Engineer: The target is a HIRAN domain-containing protein from Scleractinia, possibly just one domain of it: MASPQIGRVESKEYYSWMRGHHAYKDIFKPVIGTTLTLQREPENAKDPHAVAIVEDTGRIVGHIPLALSRIVSSFLKRANHKATAEICGKRINRGSGLGLELPVIYKIYGERKYLNRLDELIHGSETAKRALREKDEGILIDGQKKRKSTKRDKDSLKKQKK

The starting minibinder is: SQEELEEEIRLLFNLVDLQLETIADYAEEIRELVRLMKRGDPGSEEFEEYAARARFAARNIRDSAADIDILLDSAEAVRRRM

Modelled complex:
């Protein structure tokens, strides 16, 4: 049996939310399907484990949920590890007290050993699990019609609490 | 609640463990890079690349060790609330 090789990069996806978007709403207009990059903020005096979500220009447009931040920040310290966020829907207020949030898919890249540890940490924490969403949660289906020539955002937001 | 504090401590210690694994892996990378530098031509592009990678790994070890200090401070603070 071959041992896993150090340095081989794999990925894992998590359905979740982007926070803090209300603070950036005048400068960031989310487009469904857009992929953004996760970037650690170790110089953030309020939270050295904060993980920002940034555009290709470097502009911060949001943050990952606090419950996931320490786990993901620790994971991203390794040089060949990275993560992205794909926007899945429009801003919604879940009534959770967290303000407006965007449904996203986080794709986490790294070595299998570390991805397994990250997954164990997430699923071993009740607060981290509450930051995850079901695949369809927070995503409005505006009619069940096949998409036509419009490949832009979905315009319907459904204010369903989680 | 007491259960929430217990979960917080477990997470903090598991994060320390993750940082230790990161440090150990970078230390092994530095060891291998140094072996290659000892055998290589000091003026070569490979030597300079190995040195840059070793310095980057060393910097990340420093950052991970500093994070362990922060995580341990947090764990002590949580324990005092229990």

All structures and binding outcomes here are computed predictions, with no affinity measurements behind them.

What does E29F+I70R+L71F do to the binder?

Analyst: It is expected to enhance affinity and becomes the reference. On the second helix, the old I70 and L71 only graze the target. Now R70 rests against target P48, and F71 against target H49 and R70, so the larger side chains plausibly fill spare room. On the first helix, F29 trades a salt bridge with target R78 for nonpolar contact with target I6, while binder D25 takes over that bridge.

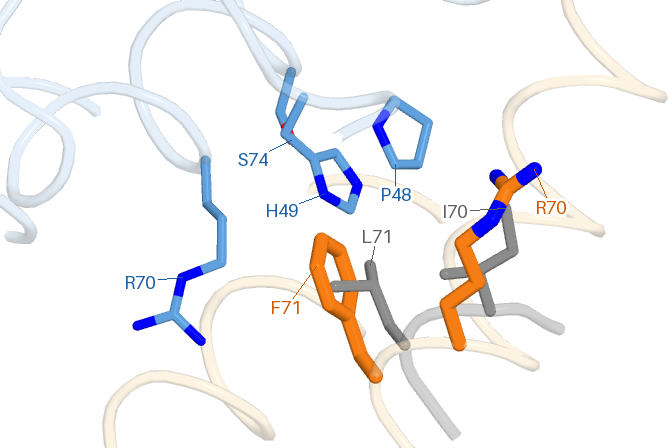
L71F and I70R near target P48, H49 and R70, with old side chains gray, new ones orange and target residues blue. The close-ups each come from a single predicted structure, whose polar contacts are dashed; the description keeps to bonds found in a majority of the models.

Engineer: What about L36V+S64G+D67R?

Analyst: Predicted affinity falls sharply, and no reliable pose emerges. Binder L36 and S64 are marginal contacts, but D67 hydrogen-bonds to target H49 and pairs with target K77. Arginine there would face a like charge, and glycine may also loosen the helix.

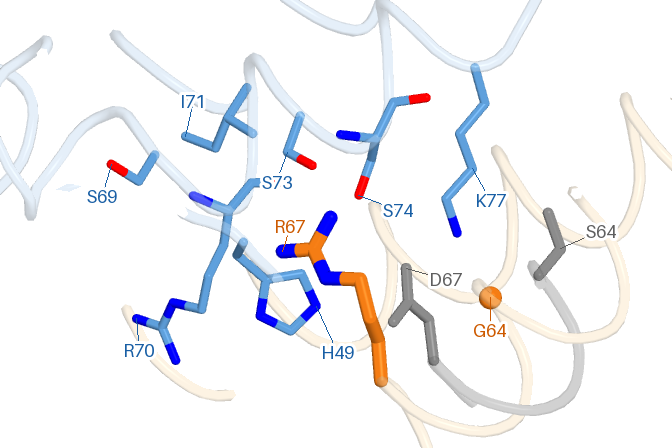
D67R and S64G laid onto the reference pose, near target H49, S74 and K77.

Engineer: And L18A+E21D+L36F?

Analyst: This is expected to reduce affinity greatly. In the reference, binder L18 lies against target S74 and Y114, while E21 contacts Y114 and pairs with target R117. The variant docks differently, with A18 and D21 meeting target R70 and F36 making no lasting contact. The shorter side chains may no longer hold the Y114 patch.

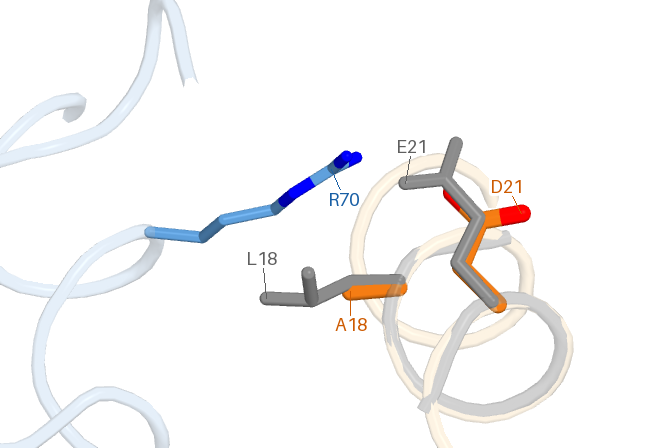
L18A and E21D by target R70, with the reference laid onto the variant's pose.

Engineer: How does L12K+D25E+Y26F fare?

Analyst: A large drop in affinity is expected, with no dependable placement. Binder L12 only brushes target R70, though lysine would bring a like charge near it. D25 bonds to target R78 and Y114, and Y26 to the backbone of target K77 and A79. Lengthening the acid and removing the tyrosine hydroxyl could upset that network.

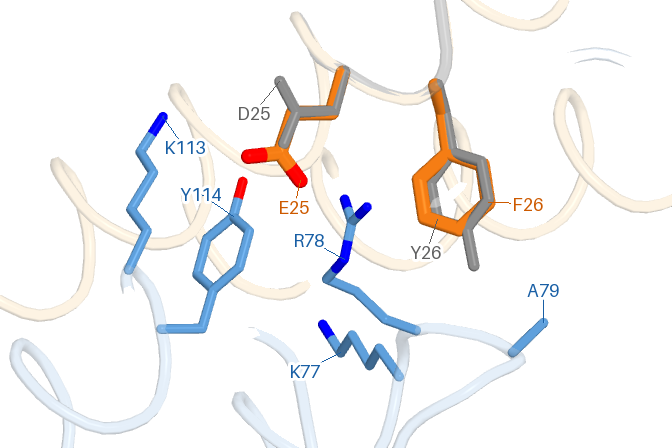
D25E and Y26F laid onto the reference pose, near target K77, R78, A79 and Y114.

Engineer: What happens with L12S+D25I+F29W?

Analyst: The variant is expected to reduce affinity substantially. The binder shifts, leaving S12 grazing target R117, I25 grazing target R70, and W29 without a steady partner. Isoleucine cannot reproduce the polar bonds of D25, which may contribute.

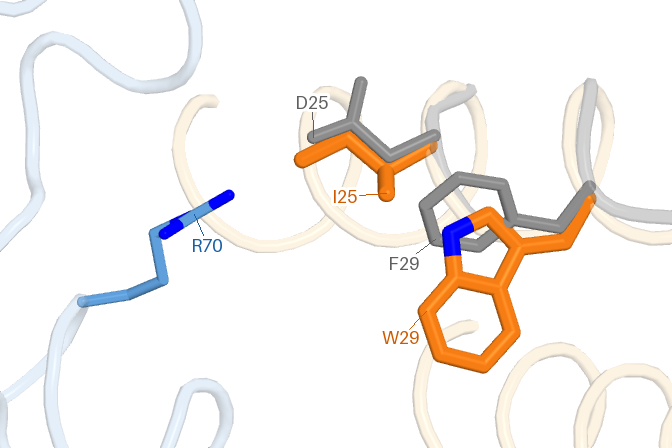
D25I and F29W with target R70, the reference laid onto the variant's pose.

Engineer: And Y50M+R53H+D67Y?

Analyst: Much weaker binding is predicted, and the pose is uncertain. Binder Y50 skims target S3, and R53 hydrogen-bonds to it, a reach histidine may lack. Tyrosine at 67 also removes the charge that pairs with target K77.

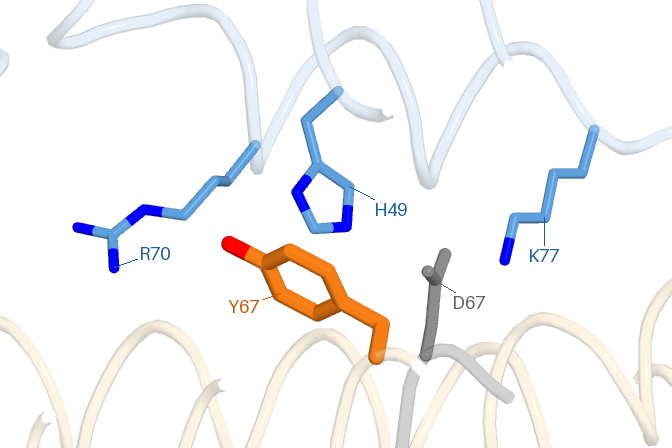
D67Y laid onto the reference pose, near target H49, R70 and K77.

Engineer: What does Q19N+E32R+F56D give?

Analyst: It is expected to enhance affinity greatly, so all three changes carry forward. The shorter N19 keeps the hydrogen bonds to target S74 and K77. Positions 32 and 56 lose their contacts with target P4 and A79, respectively. Binder E21 gains a salt bridge to target K113 and a hydrogen bond to Y114, while D25 loses its bond to Y114 and its unfavorable closeness to target E111. These shifts don't clearly explain so large a gain.

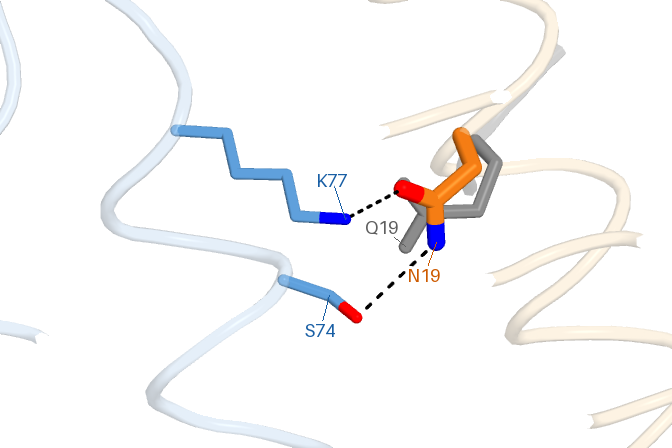
Q19N beside target S74 and K77.

Engineer: How about N14G+E21S+N60I?

Analyst: This is expected to enhance affinity, making it the new reference. S21 gives up the salt bridges to target K113 and R117, but stays against Y114 and hydrogen-bonds to R117, so an acid there appears dispensable. G14 has less contact with target L121, and I60 only brushes target K77 and A79. Binder D25 regains its bond to target Y114, again near E111, and D63 settles against target K77. No single change can be credited.

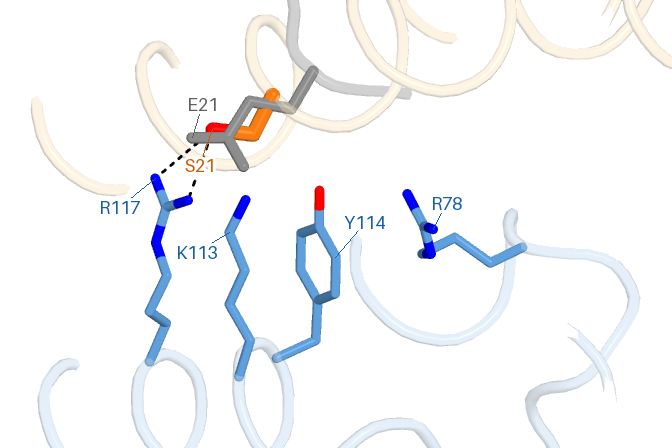
E21S near target K113, Y114 and R117.

Engineer: What about E8D+D17S+N19R?

Analyst: Affinity is expected to fall steeply, and no convincing complex forms. Shortening binder E8 may strain its salt bridge with target R70. D17 has a backbone hydrogen bond with target R117, which serine might keep. Arginine at 19 would put bulk and positive charge where asparagine bonds to target S74 and K77.

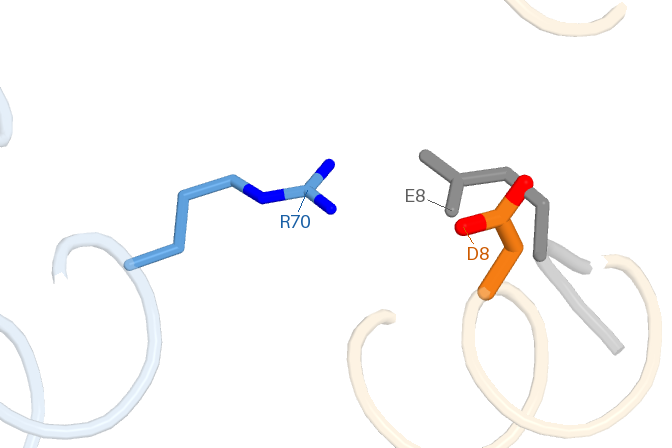
E8D laid onto the reference pose, beside target R70.

Engineer: And L11M+E28D+D63E?

Analyst: Predicted affinity is essentially unchanged, so the reference stays. Like leucine, M11 nestles against target I71 and L121. E63 preserves the salt bridge to target R40, and neither acid at 28 has a lasting partner. Each change seems to conserve the chemistry that matters.

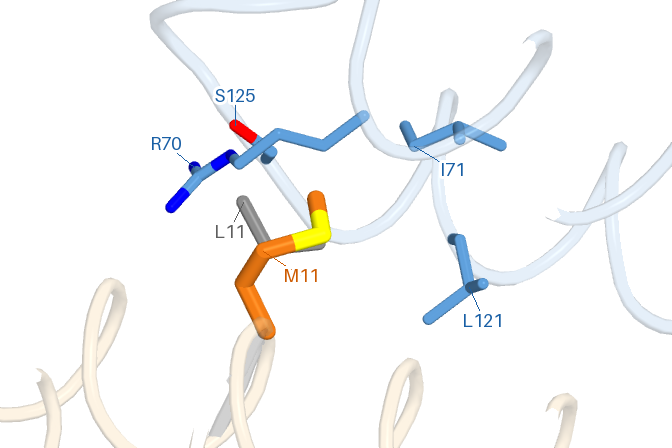
L11M among target R70, I71, L121 and S125.

Engineer: What comes of L15I+D25N+F71W?

Analyst: It is expected to reduce affinity severely, leaving no trustworthy pose. Binder L15 sits against target R70 and I71, and F71 against target H49 and R70. Different branching or a larger ring may fit poorly there, while N25 lacks the charge to pair with target R78.

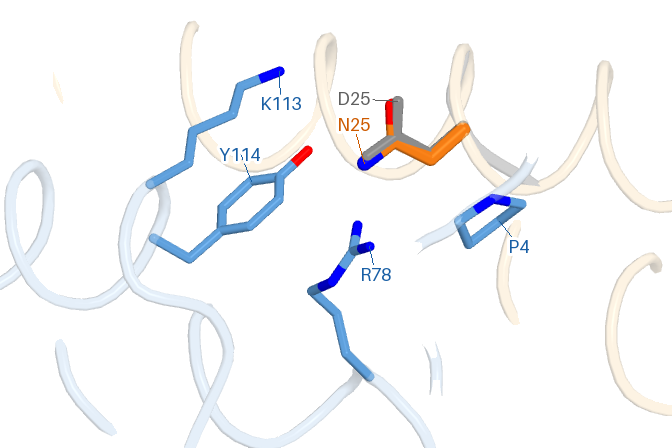
D25N laid onto the reference pose, near target R78, K113 and Y114.

Engineer: And E7S+L18N+D25E?

Analyst: The prediction is a major loss of affinity. Binder E7 hydrogen-bonds to target S125 and the E126 backbone. In the variant's altered pose, S7 and E25 have no stable contacts, and N18 leaves target S74 and Y114 to bond with target R70. As with alanine, losing leucine's nonpolar bulk at 18 may matter.

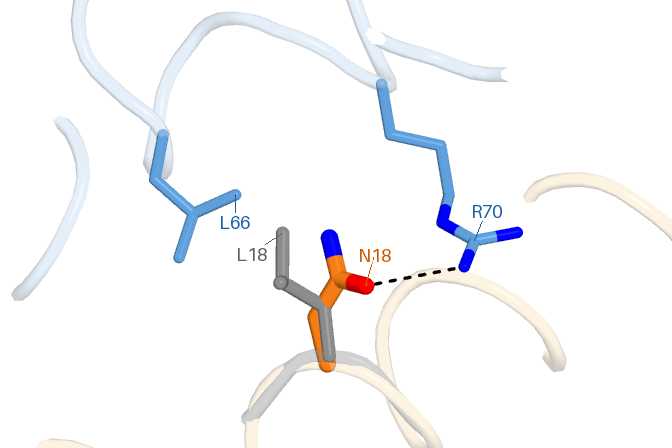
L18N near target L66 and R70, with the reference laid onto the variant's pose.

Engineer: How does L11H+S21A+F71L compare?

Analyst: Affinity is expected to drop markedly. H11 still meets target I71 and L121 and adds S125, but binder E7 loses its hydrogen bond to that serine. A21 touches target Y114 without the hydrogen bonds to it and R117, and L71 keeps target R70 but loses H49. These losses may add up.

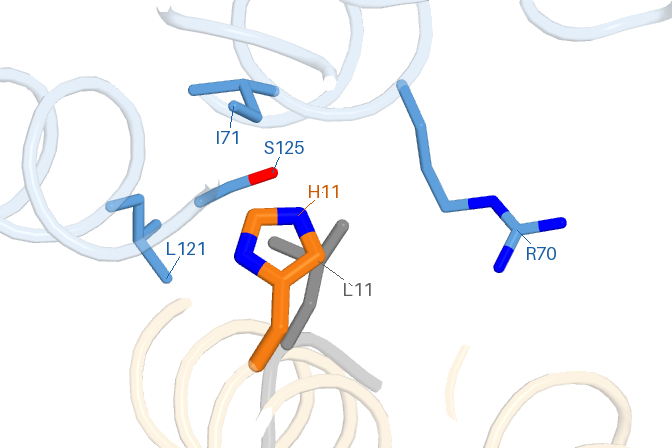
L11H among target R70, I71, L121 and S125.

Engineer: What about T22Y+D63W+D67H?

Analyst: This is expected to reduce affinity strongly, with no credible docking. It removes the binder acids that pair with target R40 and K77. Tyrosine might also crowd target R78 and Y114, which T22 just skims.

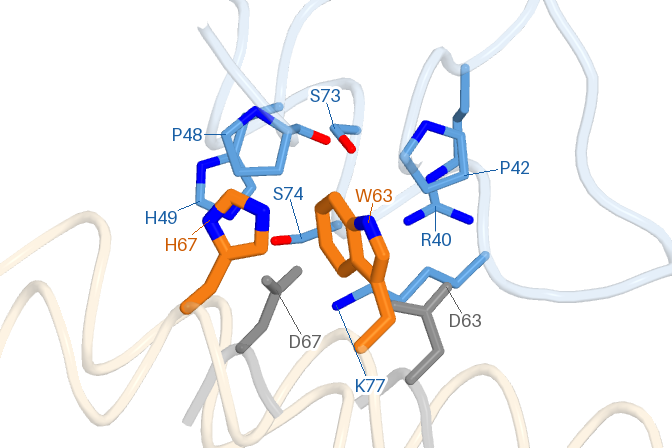
D67H and D63W laid onto the reference pose, near target R40, H49 and K77.

Engineer: And D17E+R32E+R70I?

Analyst: Affinity is expected to stay about level, and the changes are not kept. E17 merely brushes target R117, losing the backbone hydrogen bond. Position 32 goes from touching target M1 to grazing A2, and binder position 70 moves from target P48 to H49. These sites appear tolerant.

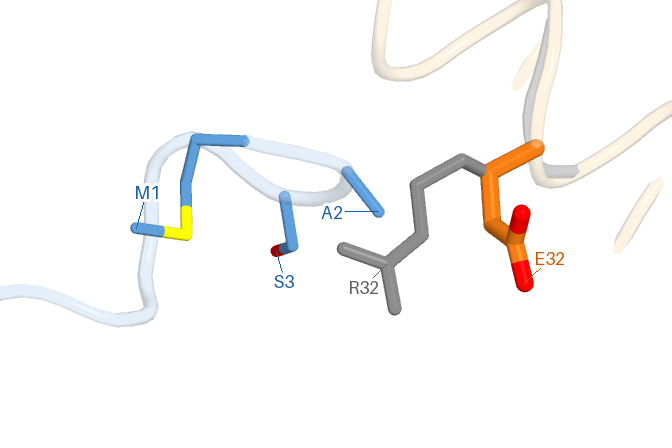
R32E near target M1, A2 and S3.

Engineer: Which design is best overall?

Analyst: The one combining E29F+I70R+L71F, Q19N+E32R+F56D and N14G+E21S+N60I. It has a confidently modelled interface and far higher predicted affinity than the start: SQEELEEEIRLLFGLVDLNLSTIADYAEFIRRLVRLMKRGDPGSEEFEEYAARARDAARIIRDSAADIDRFLDSAEAVRRRM

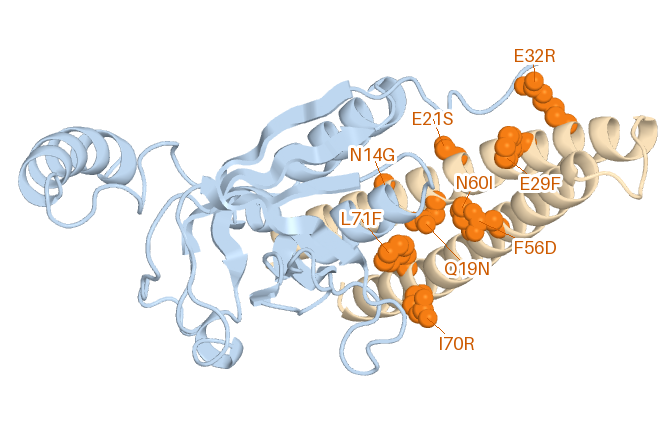
The final complex, with the target pale blue, the binder pale orange and side chains that differ from the start as orange spheres.

Engineer: What does this target want from a binder?

Analyst: On the first helix, the predictions favor nonpolar side chains at 11, 15 and 18, covering target I71, L121 and Y114. Around them they favor hydrogen bonding: E7 to target S125, N19 to target S74 and K77, S21 to target R117, and Y26 to the target A79 backbone. Binder E8 and D25 supply acids for target R70 and R78.

On the second helix, they favor an acid at 63 for target R40, aspartate at 67 for target H49 and K77, and phenylalanine at 71 against target H49 and R70.

They disfavor positive charge facing target K77, histidine at 11, and replacing binder L18, D25, D67 or F71. Since changes always come in groups, each of these preferences is an inference.